# Antibody edits against a DUF4160 domain-containing protein

The target was a DUF4160 domain-containing protein from Roseateles chitosanitabidus.

Target sequence: MRDSRTVTVPPEGACRSATIAPESVPTLARLPKSRLVMHRRDHPPPHLHIYANDGDEAIMDIRTLHLIGGAVRPATLQEARVWASQNQALLMSTWRAMHQ

Starting antibody Fv, numbered sequentially along each chain: VH: QVQLVQSGAEVKKPGASVKVSCKASGYTFYRYFLSWVRQAPGQGIEWMGWINPQEGQTNYAQKVQGRVTMTTDRSTSTAYMDLRSLRSDDTAVYYCARFYRPFPGMRKERKEKDVWGQGTTVTVSS VL: DVVMTQSPLSLPVTLGQPASISCRSSQSLDSSYGFTQLNWFQQRPGQSPRRLIYKVSKRASGVPDRFSGSGSGTDFTLKISRVEAEDVGFYYCMQENFRTLTFGGGTKVEIK

All structures and binding effects described here were predicted by computation, and none was measured in a laboratory.

## 1. VH R107→P

VH R107, in CDR-H3, lay against target Y51 and E57, made a backbone hydrogen bond with E57, and sat near the similarly charged target R35. With proline there, the candidate ranked far worse than the parent sequence. It could not be placed reliably on the target. Proline lacks an amide hydrogen and restricts the backbone, so it may have disrupted the loop's pairing with the target strand.

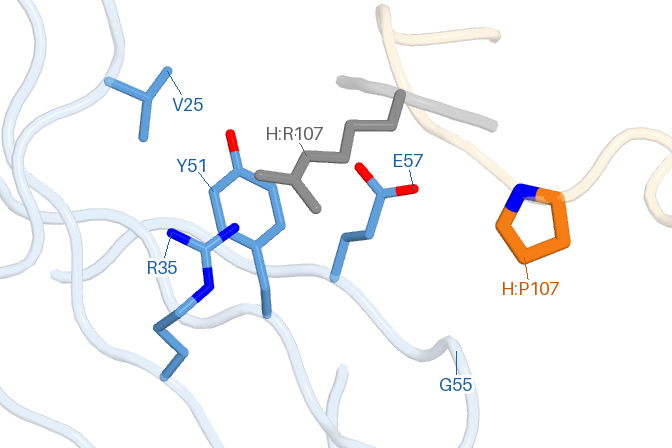
VH R107→P is overlaid on the parent's pose near target R35, Y51 and E57, with the old side chain gray, the new one orange and target residues blue. Here and below, any dashes link polar atoms that lie close in one sampled model; the discussion ignores those that don't recur across predictions.

## 2. VH F103→P

The ring of VH F103, also in CDR-H3, nestled between the target's E57, A58 and I59 strand and its G69 and G70 loop. Proline was predicted to destabilize the complex severely. It only grazed E57, and contacts from VH Y30, Q54 and E55 were lost too. A small, rigid residue probably could not fill the space the aromatic ring had occupied.

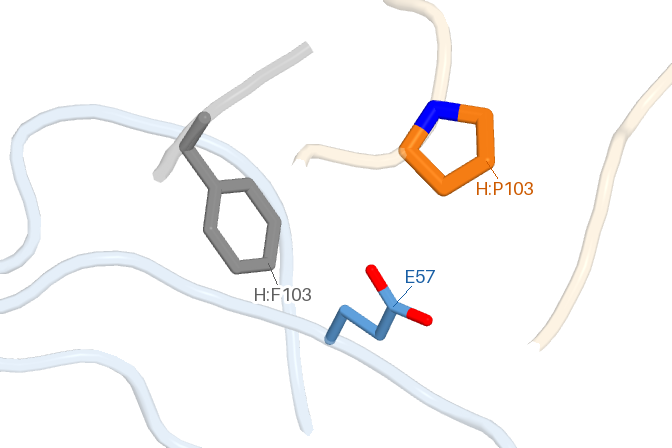
VH F103→P is shown beside target E57, with the parent overlaid on the new pose.

## 3. VH G105→T

VH G105 in CDR-H3 formed a backbone hydrogen bond with target Y51. The threonine candidate ranked worse. The new side chain touched target E57, but the Y51 bond disappeared, as did the backbone bond from VH P104 to target H49. Glycine may have allowed a close approach or a backbone shape that threonine could not reproduce.

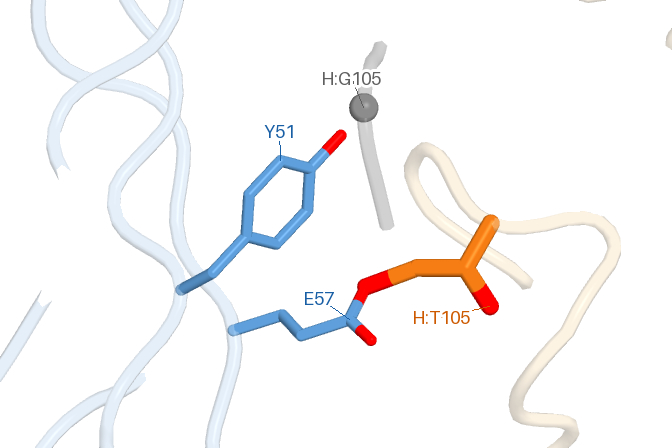
VH G105→T appears with target Y51 and E57, the parent overlaid on the new pose.

## 4. VH R31→Y

In CDR-H1, VH R31 made a salt bridge with target D56 and rested against target A71. Tyrosine was predicted to destabilize the complex. It hydrogen-bonded to D56 but left A71, while elsewhere VL S32 reached target R41 and VH P104 lost its bond to target H49. A neutral hydrogen bond was probably a poor exchange for the charge pair.

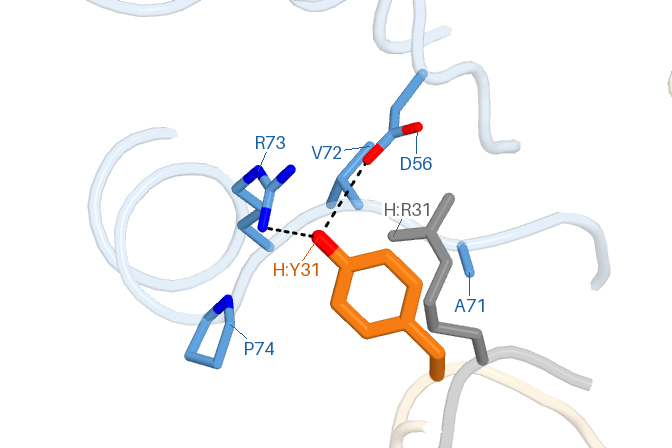
VH R31→Y is shown with target D56, A71, V72, R73 and P74.

## 5. VH R107→K

This edit kept the positive charge of VH R107, whose side chain lay along target Y51 and E57. It ranked below the parent sequence. Lysine retained the Y51 contact and the backbone bond to E57, and remained near target R35, but its packing against E57 and the VH P104 bond to target H49 were gone. Together with the proline result, this suggested that arginine's shape mattered as well as its charge.

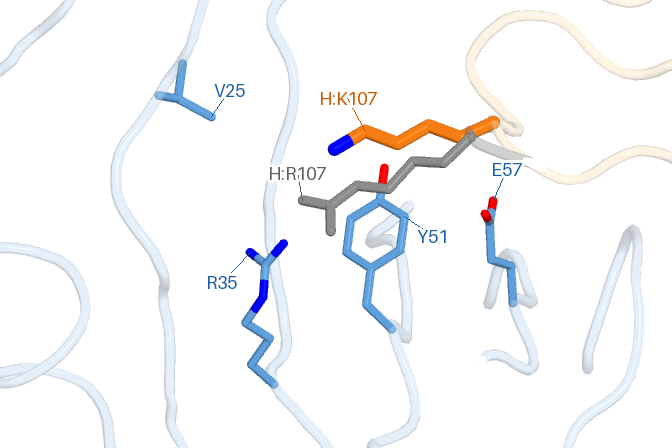
VH R107→K is shown with target V25, R35, Y51 and E57.

## 6. VL R99→L

VL R99, in CDR-L3, only brushed target P45. Leucine was predicted to stabilize the complex, and this candidate became the parent sequence. The new side chain settled against P45, likely because a compact hydrocarbon suited the nonpolar ring better than a long, charged residue did. The gain came despite the loss of the VH F103 contact with target G70 and the VH P104 bond to target H49, so that bond appeared dispensable.

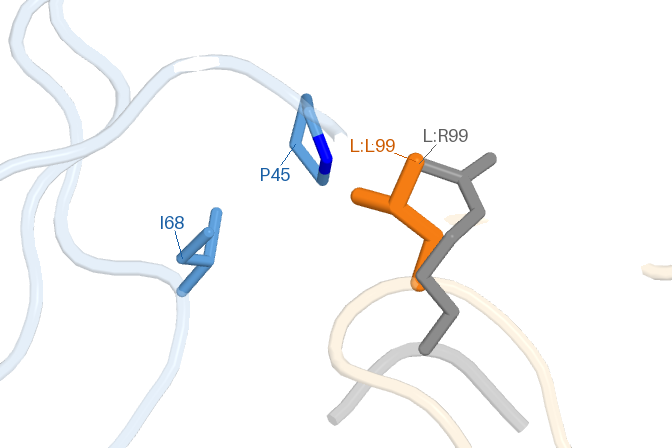
VL R99→L is shown with target P45 and I68.

## 7. VH R101→E

VH R101 in CDR-H3 had only marginal contact with target I68. Reversing its charge gave a candidate that ranked far worse than the parent sequence, which now carried VL L99. Glutamate found no consistent partner. VL L99 reached I68, but VL F98 lost target H47 and I59, and VH E55 lost target L77. Arginine's slim direct contact did not explain so large an effect; it may have helped organize the surrounding loops.

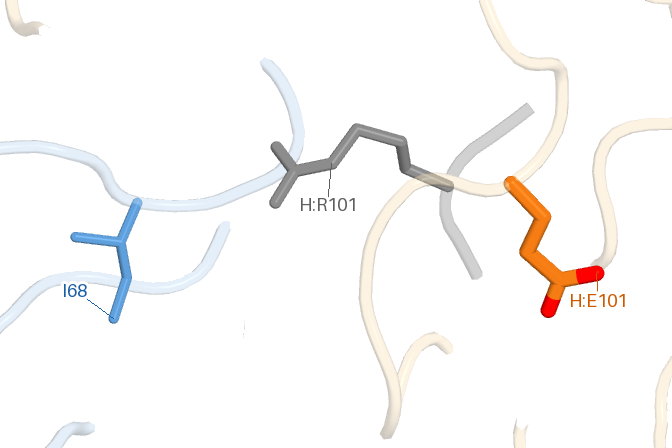
VH R101→E is shown beside target I68.

## 8. VH G105→A

Alanine added just a methyl group to VH G105, the backbone partner of target Y51. The predicted result was a strongly destabilized complex. Alanine touched target D42 and gave up the Y51 bond, while VH F103 lost target H49 and A58. New contacts from VH M106 and VL Y33 did not compensate. Threonine had broken the same bond, which pointed to a need for glycine, although bulk could not explain why the smaller replacement cost more.

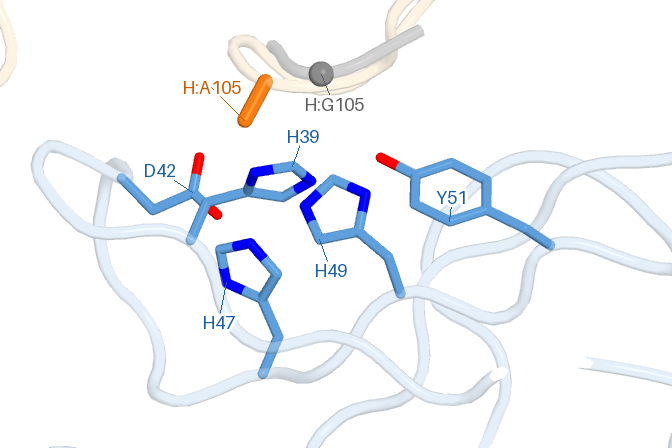
VH G105→A is shown with target H39, D42, H47, H49 and Y51.

## 9. VH R101→Y

Here an aromatic ring replaced VH R101 at its glancing contact with target I68. This candidate ranked far below the parent sequence. Tyrosine made no lasting contact with the target. Among the surrounding changes, VH R31 left target A71 and came near the positive target R73, while VH F103 and VL F98 lost target H49 and H47, respectively. Both acidic and aromatic replacements had disturbed other contacts, consistent with a supporting role for arginine.

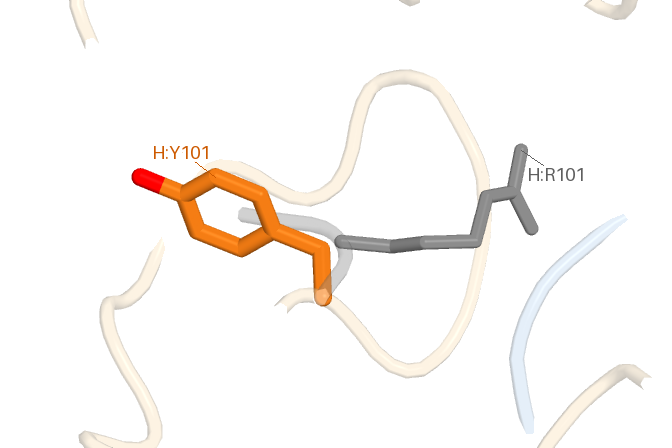
VH R101→Y is shown with the parent overlaid on the new pose and no target residue near enough to draw.

## 10. VH F33→L

VH F33 in CDR-H1 covered target I68 and G69. Leucine, though still hydrophobic, was predicted to destabilize the complex greatly. It did not hold contact with the target. VL L99 shifted from target P45 to I68, and VH R31 lost target A71. The reach and flat face of phenylalanine probably mattered against this loop, where glycine left the backbone exposed.

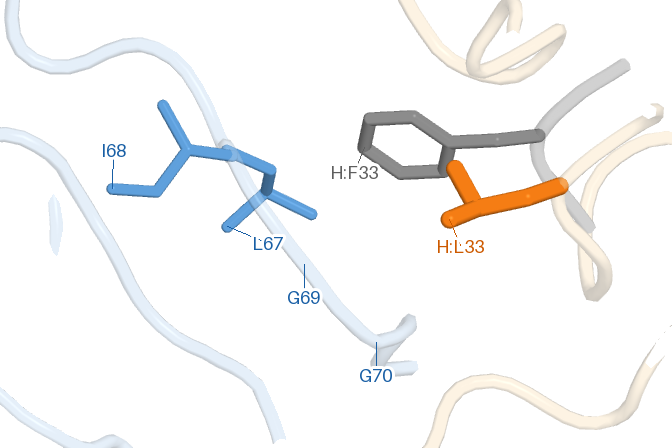
VH F33→L is shown with target L67, I68, G69 and G70.

## 11. VH Y30→H

In the parent sequence, VH Y30 of CDR-H1 skimmed target V72, R73 and P74. The histidine candidate ranked far worse. Its position on the target was too uncertain for contacts to be assigned. Tyrosine may have covered P74 better or supported its own loop, but such light contacts left the size of the loss unexplained.

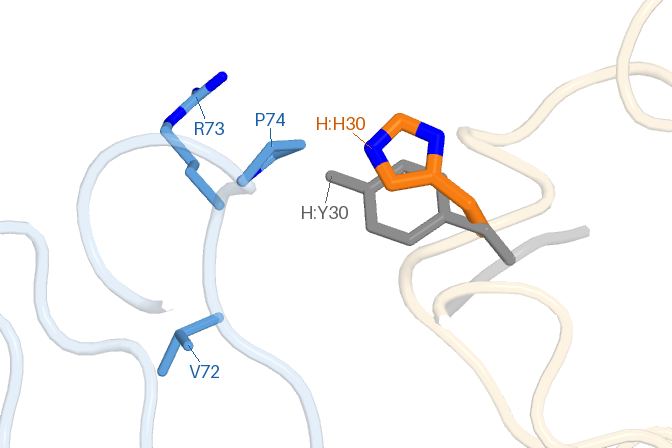
VH Y30→H is shown with target V72, R73 and P74.

## 12. VH R31→D

This edit put a negative charge in place of VH R31, which paired with target D56 and touched A71. A large destabilization of the complex was predicted. No dependable binding arrangement emerged. Aspartate would have removed the salt bridge and could have repelled D56, plausibly explaining why it fared worse than neutral tyrosine.

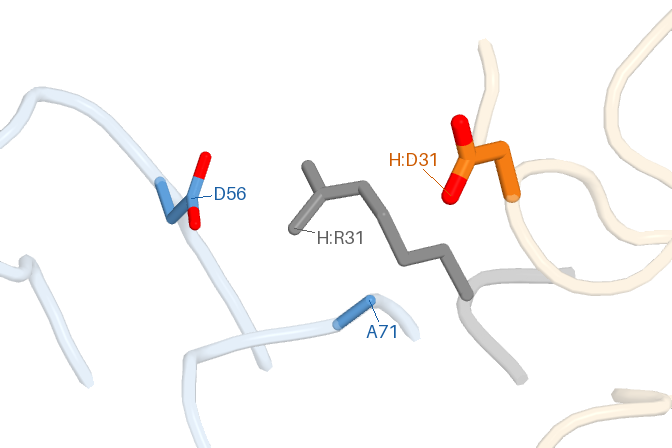
VH R31→D is shown with target D56 and A71.

## 13. VH R31→K

Lysine offered a different positive side chain at VH R31, facing target D56 and A71. It ranked worse than the parent sequence. The A71 contact survived, but no salt bridge formed. None of the replacements tried here preserved that bridge, suggesting that it depended on arginine's reach and broad guanidinium group.

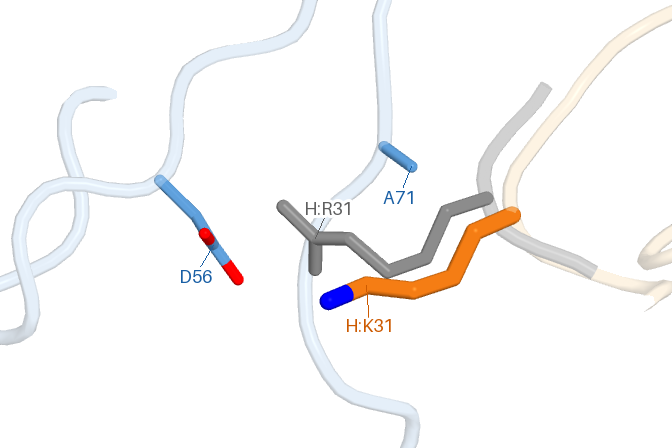
VH R31→K is shown with target D56 and A71.

## 14. VH E55→M

VH E55 in CDR-H2 hydrogen-bonded to target H66 and the backbone of L67, and formed a salt bridge with target R81. It also lay against H66, L67 and L77. Methionine was predicted to leave the complex far less stable. Only the L77 contact remained. Despite the nearby leucines, this site apparently called for a carboxylate that could satisfy the polar groups of both loop and helix.

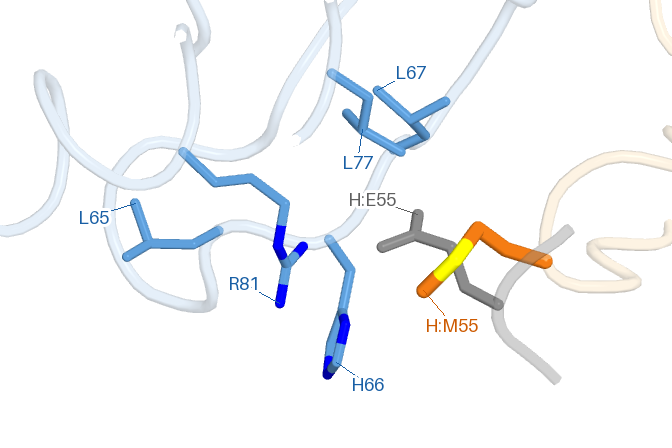
VH E55→M is shown with target L65, H66, L67, L77 and R81.

## 15. VL S32→D

VL S32 in CDR-L1 hydrogen-bonded to the backbone of target R41 and D42. With aspartate, the candidate ranked far worse. The new residue formed a salt bridge with R41 but also approached the acidic target E23, and the antibody shifted. VH R107 gained a salt bridge with target D42, while the VH G105 bond to target Y51 and the VH Q57 contact with target H66 were lost. The new charge pairs probably could not repay the repulsion and the displaced contacts.

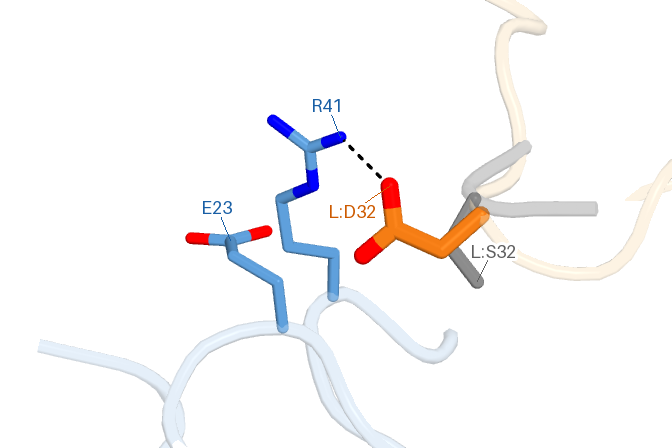
VL S32→D appears with target E23 and R41, the parent overlaid on the new pose.

## 16. VH Q57→Y

VH Q57 in CDR-H2 rested against target H66 and hydrogen-bonded to it. The tyrosine candidate ranked better and became the parent sequence. Tyrosine stayed against H66 without the hydrogen bond, and VH R101 gained a bond to the backbone of target I68. A broader ring against the histidine, perhaps aided by the new R101 bond, likely accounted for the improvement.

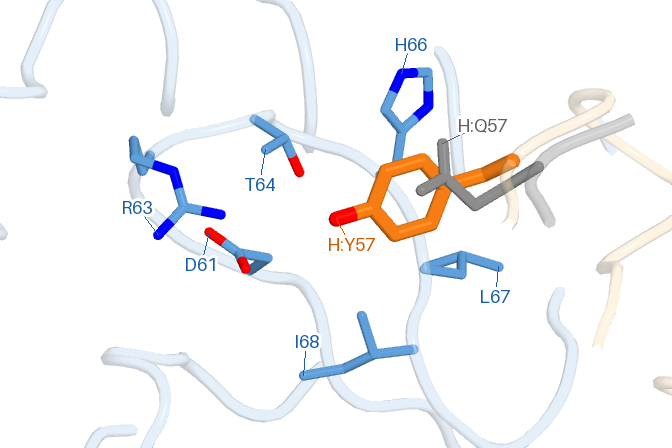
VH Q57→Y is shown with target D61, R63, T64, H66, L67 and I68.

## Final design and target preferences

The best design carried VL R99→L + VH Q57→Y. It ranked far better than the starting antibody, and its interface was predicted with confidence.

Final sequence: VH: QVQLVQSGAEVKKPGASVKVSCKASGYTFYRYFLSWVRQAPGQGIEWMGWINPQEGYTNYAQKVQGRVTMTTDRSTSTAYMDLRSLRSDDTAVYYCARFYRPFPGMRKERKEKDVWGQGTTVTVSS VL: DVVMTQSPLSLPVTLGQPASISCRSSQSLDSSYGFTQLNWFQQRPGQSPRRLIYKVSKRASGVPDRFSGSGSGTDFTLKISRVEAEDVGFYYCMQENFLTLTFGGGTKVEIK

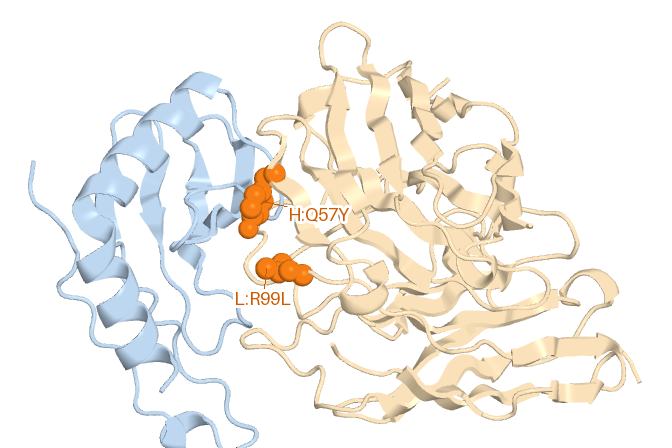
The final complex is shown with the target pale blue, the antibody pale orange and the side chains that differ from the start as orange spheres.

The predictions favored aromatic and hydrophobic cover for the target's loops and adjoining strand: VH F103 over target E57 to I59 and G69, VH F33 over I68 and G69, and VH Y57 against H66. A nonpolar side chain suited VL position 99, where leucine finally touched both target P45 and I68.

Specific polar partners were favored too. Target D56 was best served by arginine at VH 31, and target H66, the L67 backbone and R81 by glutamate at VH 55. Along the target's Y51 and E57 strands, the predictions preferred glycine at VH 105 and arginine at VH 107. A small, neutral hydrogen-bonding residue at VL 32 suited the backbone of target R41.

The predictions argued against proline at VH 103 or 107, a side chain at VH 105, and acidic residues near target D56 or E23. Even conservative swaps, such as lysine for arginine or leucine for phenylalanine, ranked worse. Light contact was also no guarantee that a position was free to change: VL R99 could be improved, but every replacement tried for VH Y30 or R101 carried a large predicted cost.